# Designing a minibinder against RecX

The target is the regulatory protein RecX from Enterovirga.

Target sequence: MTQLSRSDRPRPVTRLCLERAALHYLERYASSSENLRRVLTDKVRRRLGPGEPVAGEVASTIAEVIQRLAQGGFLDDRSYAEAKVGSLLRRGASLRAVRSKLRGKGVGEETIAAALAGHSPDELALARRYAERRRLGPWRTRPDPKARDRDLASLCRAGFPYAIARAALEPES

Starting binder sequence: MNYFGKYTEEEVREMFKKLAKDAGIDSEELIEKSMKNFDYNIKRGFEQIEILVKLVFKKVAAQ

In silico complex, binder last:
Amino acid sequence: MTQLSRSDRPRPVTRLCLERAALHYLERYASSSENLRRVLTDKVRRRLGPGEPVAGEVASTIAEVIQRLAQGGFLDDRSYAEAKVGSLLRRGASLRAVRSKLRGKGVGEETIAAALAGHSPDELALARRYAERRRLGPWRTRPDPKARDRDLASLCRAGFPYAIARAALEPES
Amino acid sequence: MNYFGKYTEEEVREMFKKLAKDAGIDSEELIEKSMKNFDYNIKRGFEQIEILVKLVFKKVAAQ
């Protein structure tokens, strides 16, 4: 059999290869099922080169690996979402940013809503935490009354509603 | 018992004991739970023994 040049020959993608990649990823990172599926698909695409589709057999093998990991208790979207929400809220992320981040990780809307409800977030407190971390408004190292419009814009860009952003920059009573 | 001809049951048990020691945990119950969870996942078709040991330990130790 005549081989193509070595630069044109695709490297084999086996079930064991995909299994190893998935387990190594989960050793380092928490993940949703959909995010892990995307990670594995992207690894395959990088091996295939630009413009090459992922074969249906490879996609089916990825799905099987994901299913077994879920059955083994290594993937749980609800637990992932609850932990991720907690982490983001501790950093002062806005509710809009939290929802956007979790959607980007493939978490379903019902799961996101449940995770947020369980934390009972106070968005004004979140905005104040954000401002404190970023040294905005009353948390500026050097007072600058001219910075109010820039600080307000920063909070709005981070996803806080205008009224909340404005209140966060006022001194607490 | 030999897992895929690569490791004995005793060798895998020692891997869990080392992970527990490195984590500062002295618990025979943890080792037993880890071995049972490992066996369950091997039966489900996982073949990556070393990585599976680490993941099983991480999950069981967090319980």

All structures and outcomes here are computed predictions, and none comes from an assay.

## The binder's loop and third helix

With F46H and L55M included, the binder is predicted to underperform the running best, which is the starting design. Its loop residue F46 lies against the target's E19, L23, R68 and L69, whereas the more polar H46 finds no stable partner. On helix 3, L55 meets the target's L23, L26 and F74, but M55 meets S79 in a different pose. Disturbing both hydrophobic contact points probably dislodges the binder.

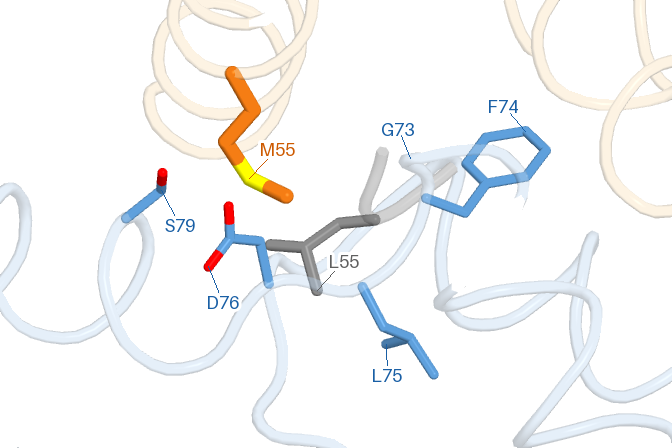
L55M near target G73, F74 and S79, with the old binder overlaid on the new pose: old side chain gray, new orange, target blue. These views use one predicted model apiece and draw its polar contacts as dashes; the text counts only contacts that most of the models share.

For G45A with Q48K, the call is much weaker predicted binding, with no reliable placement on the target. The binder's G45 only grazes the target, while Q48 rests on target E19, R20 and L23. Alanine may restrict the loop's backbone, or lysine may be repelled by R20.

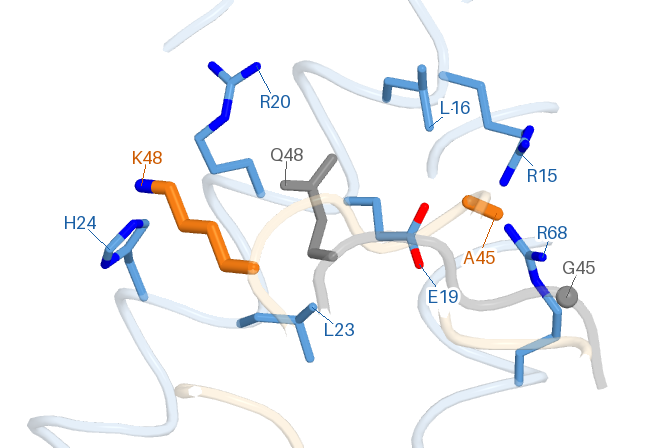
Q48K and G45A overlaid on the earlier pose, near target E19, R20, L23 and R68.

The E47D and I51Y variant is predicted to bind worse. The shorter D47 keeps the contact with target L16 and the backbone hydrogen bond to E19, but loses the salt bridge to R15. Y51 adds target R20 to the L23 and H24 contacts of I51, so touching more of the target is no guarantee of improvement.

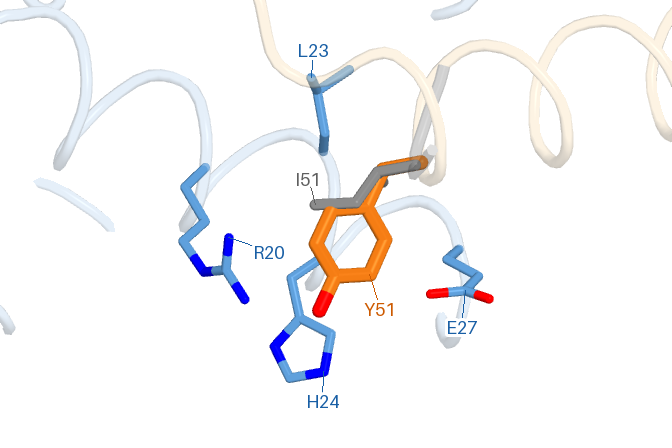
I51Y beside target R20, L23 and H24.

I51V with L55R is expected to leave the binder far less able to bind, and no convincing pose emerges. Valine trims a side chain that touches target L23 and H24. Arginine seems the greater liability, bringing a charge to where leucine sits among the target's hydrophobic L23, L26 and F74.

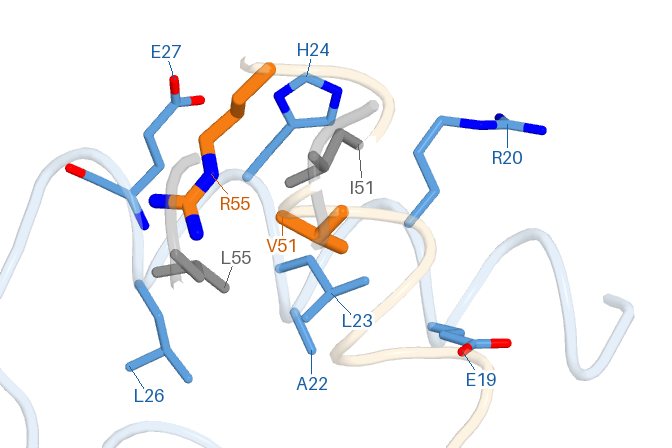
L55R and I51V overlaid on the earlier pose, near target L23, H24 and L26.

What E47D, L55Y and K59D do, basically, is cut predicted binding sharply, leaving the pose uncertain. Tyrosine may be too bulky for the space L55 fills. The aspartates shorten the side chain that pairs with target R15 and replace the lysine that reaches target F74 and the G72 backbone.

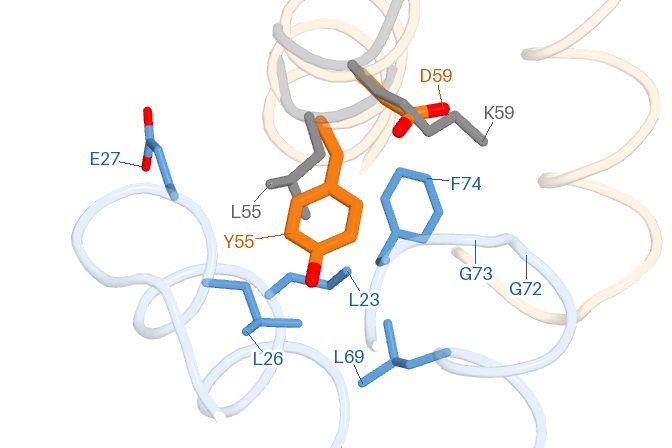
L55Y and K59D overlaid on the earlier pose, near target L23, L26, G72 and F74.

## The loop and its neighbors

R44L, F46L and E47S together leave predicted affinity greatly diminished, with no dependable pose. They remove the side chains that hydrogen-bond to target Q71 and pair with target R15, and they shrink the hydrophobic residue between. In this background, that may be too much to lose at once.

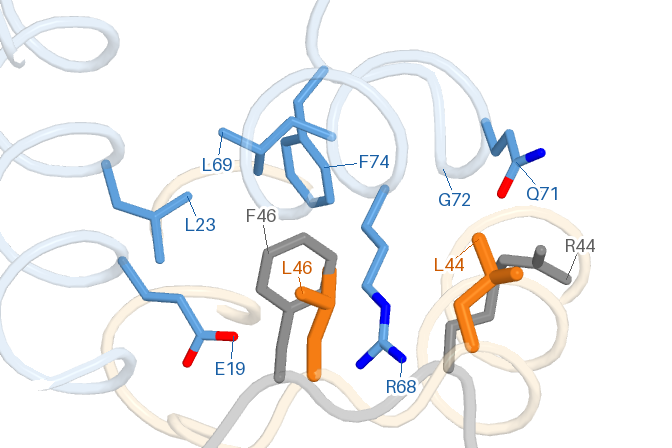
F46L and R44L near target E19, L23, L69 and Q71.

As long as F46Q, E47F and I51Q are included, the binder is expected to fall far behind the running best. It has no clear pose. Polar glutamines replace two hydrophobic residues that touch target L23, and a ring replaces the acid facing target R15, plausibly mismatching the chemistry in both places.

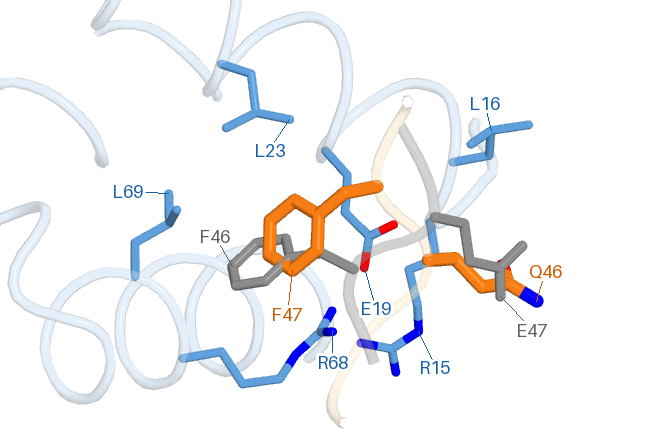
F46Q and E47F near target R15, E19, L23 and L69.

The call on F46Y with K59D is weaker predicted binding. The pose shifts, and Y46 leaves the phenylalanine's site to touch target A30 and hydrogen-bond to the L26 backbone. D59 ends up near target E27, a like charge. The binder also loses E47's salt bridge and Q48's packing on target E19 and R20.

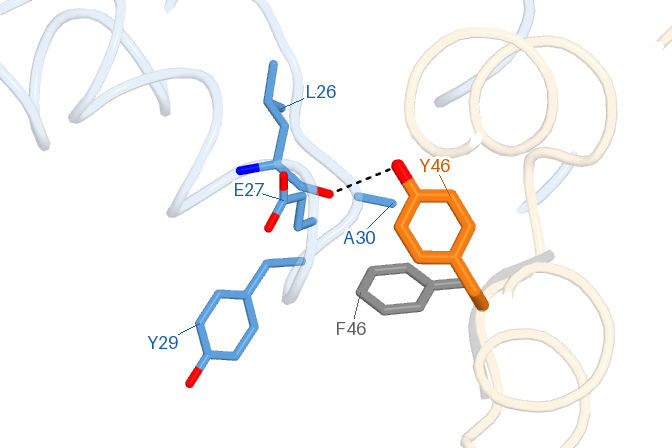
F46Y near target L26 and A30, with the old binder overlaid on the new pose.

The N37M, E47S and Q48N variant is predicted to bind better. On helix 2, N37 hardly reaches target F74, whereas the longer, nonpolar M37 settles against G73 and F74. N48 still touches target R20 and L23 and now hydrogen-bonds to E19. S47 gives up the salt bridge and the target L16 contact but keeps the backbone bond to E19.

Nearby, the binder's N41 gains a hydrogen bond to the target's G72 backbone as K59 loses its own. No single mutation can take the credit, and all three carry forward in the new running best.

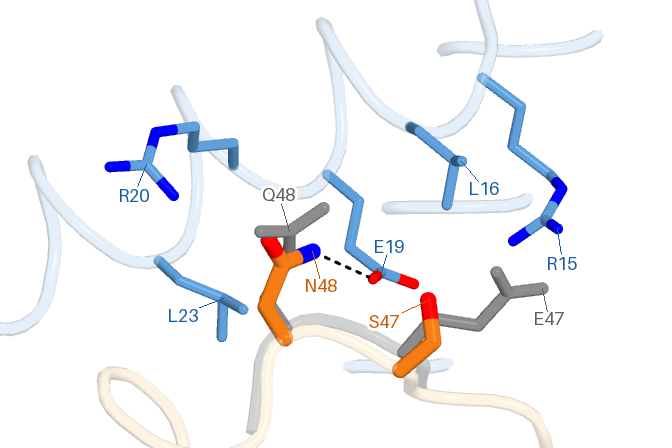
Q48N and E47S beside target R15, E19, R20 and L23.

## Helices 2 and 3 and the loop between

I51L, L52R and K54R are predicted to leave the binder much less able to bind, without a trustworthy pose. The mutations at 51, by target L23 and H24, and at 54, by target E27, are conservative. Suspicion therefore falls on L52R, which puts a charge where leucine packs against target F74.

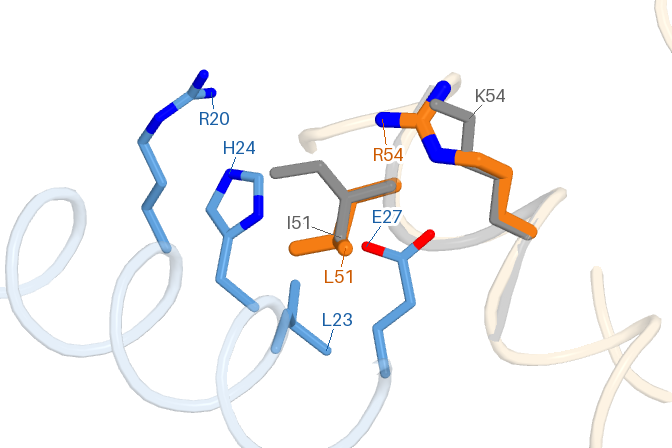
I51L and K54R overlaid on the earlier pose, near target L23, H24 and E27.

What R44L and F46L do here is boost predicted binding, and both join the running best. L44 trades the hydrogen bond to target Q71 for packing alone, and L46 keeps target E19 and L69 but loses L23 and R68. The binder's L55 gains target L23 and E27, while M37 loses G73. These contacts do not clearly explain the gain.

The same pair, alongside S47, fared very badly earlier. The only differences now are the binder's M37 and N48, so a mutation's effect can depend on its surroundings.

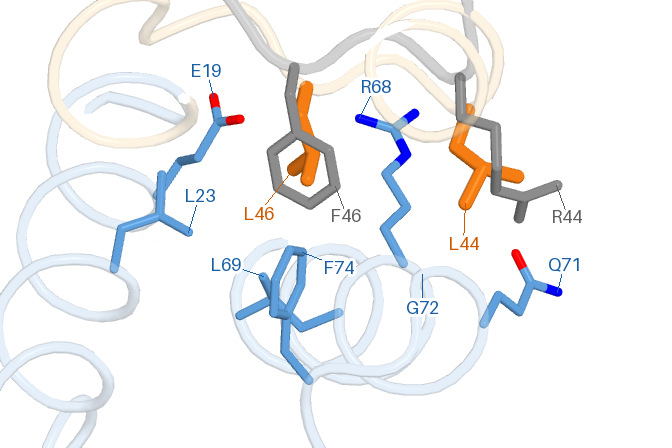
F46L and R44L near target E19, L69 and Q71.

With N41E, G45W and V56S, predicted affinity drops steeply and the pose becomes unreliable. Glutamate cannot donate N41's hydrogen bond to the target's G72 backbone, tryptophan may crowd the loop near target E19 and R68, and serine offers target F74 less nonpolar surface than valine. Any of these could be responsible.

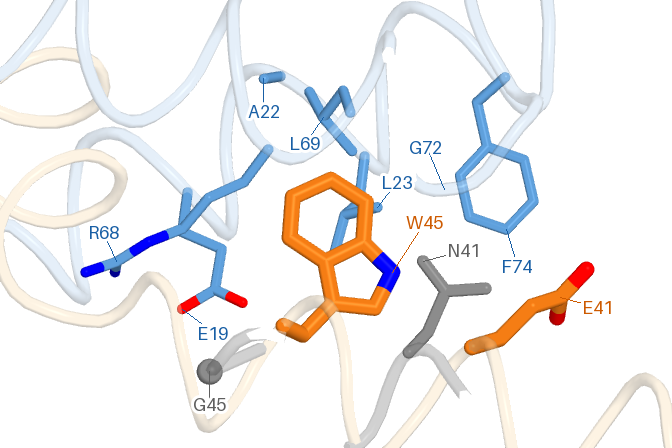
N41E and G45W overlaid on the earlier pose, near target E19, R68, G72 and F74.

With A23K, L46F and I51P included, the binder is expected to outbind the running best, and all three are kept. The restored F46 again spans target E19, L23, R68 and L69. P51 keeps target L23 but loses H24, and proline may be tolerated because it lies near the start of helix 3. Binder position 23, on helix 1, makes no lasting target contact as alanine or lysine.

The binder's L44 also gains target R68, L52 gains L23, and L55 loses E27. Its Y40 exchanges packing on target G72 for a hydrogen bond to the Q71 backbone. Fuller hydrophobic packing is a plausible reason for the improvement.

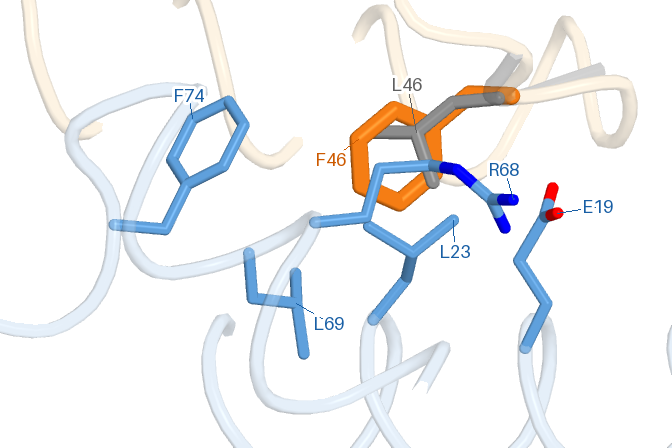
L46F among target E19, L23, R68 and L69.

For F46Y, K54Y and K58R, the call is weaker predicted binding. Y46 retains the phenylalanine's partners, and Y54 still touches target E27, though without a positive charge. R58 keeps hydrogen bonds to the target's L26 and E27 backbone but stops packing on E27, and the binder's L52 loses target L23. Such modest changes leave the cause unclear, although the hydroxyl at 46 may be unwelcome.

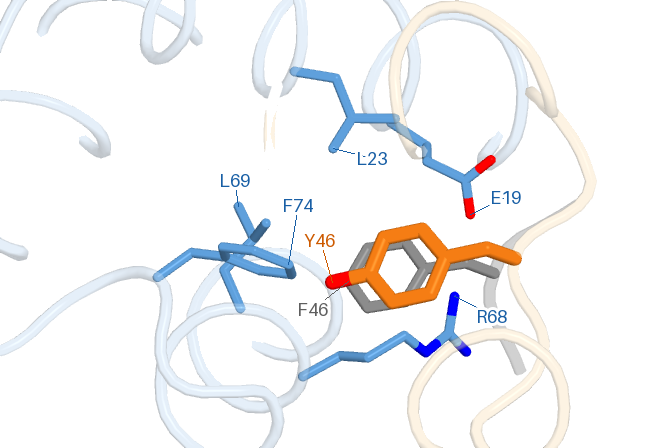
F46Y among target E19, L23, R68 and L69.

The N41H, F46K and K59T variant is expected to bind far worse, and it finds no credible pose. Lysine at 46 would bring a charge to the target's L23 and L69, close to R68. The other mutations replace the side chains that hydrogen-bond to the target's G72 and G73 backbone.

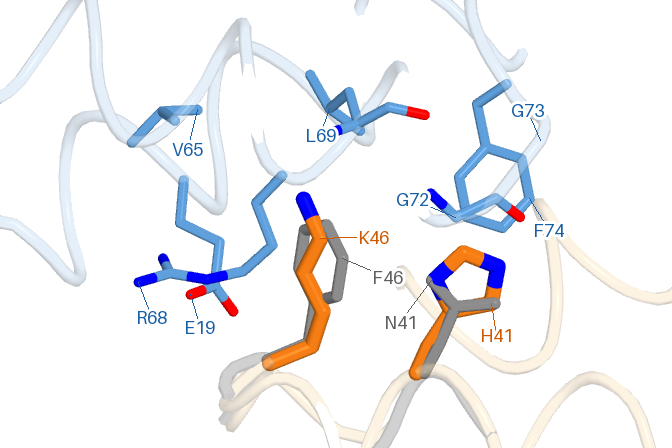
F46K and N41H overlaid on the earlier pose, near target R68, L69, G72 and F74.

Y40F with L44P is predicted to leave the binder less able to bind. Lacking the hydroxyl, F40 rests on target G72 instead of hydrogen-bonding to the Q71 backbone. P44 only brushes target R68, losing leucine's packing on R68 and Q71 and its backbone bond to R68. Proline may also distort the end of helix 2, since the binder's N48 loses its backbone bond to target E19.

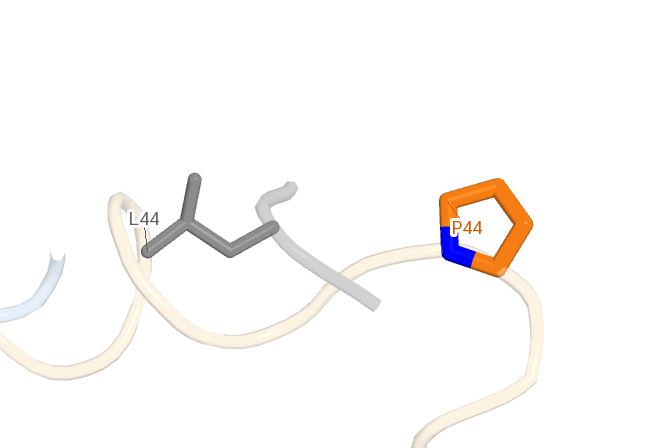
L44P, with the old binder overlaid on the new pose and no target residue close enough to draw.

## What RecX wants from a binder

The overall best design carries A23K, N37M, R44L, E47S, Q48N and I51P. It has a confidently modelled interface and is predicted to bind far better than the starting design.

Final binder sequence: MNYFGKYTEEEVREMFKKLAKDKGIDSEELIEKSMKMFDYNIKLGFSNIEPLVKLVFKKVAAQ

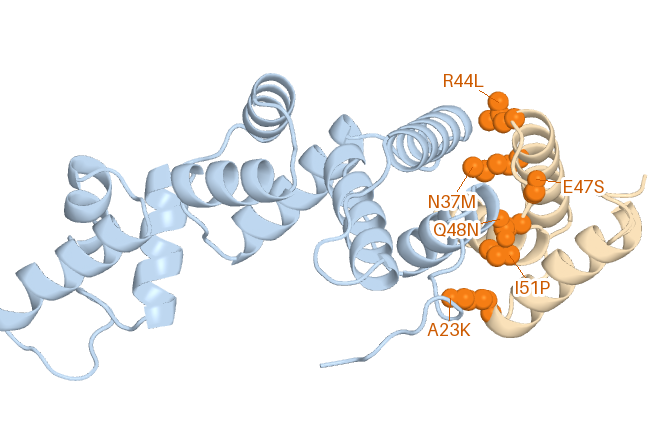
The final complex, with the target pale blue, the binder pale orange and side chains that differ from the start as orange spheres.

The predictions favor hydrophobic coverage of the target's L23, L26, L69 and F74. The binder supplies it with phenylalanine at 46, where leucine can also serve, leucines at 52 and 55, and support from M37, P51 and V56. Its L44 rests against target R68 and Q71.

Around that core, they favor hydrogen bonds to the target's backbone: Y40 to Q71, N41 to G72, K58 to L26 and E27, and K59 to G73. In the binder's loop, the small polar S47 and N48 hold target E19, and the salt bridge to R15 appears dispensable.

They argue against polar or charged residues at binder positions 46, 52 and 55, as well as replacing G45, aspartate at 59 and proline at 44. Because every variant combines mutations, these preferences are inferences that may change with the neighboring residues.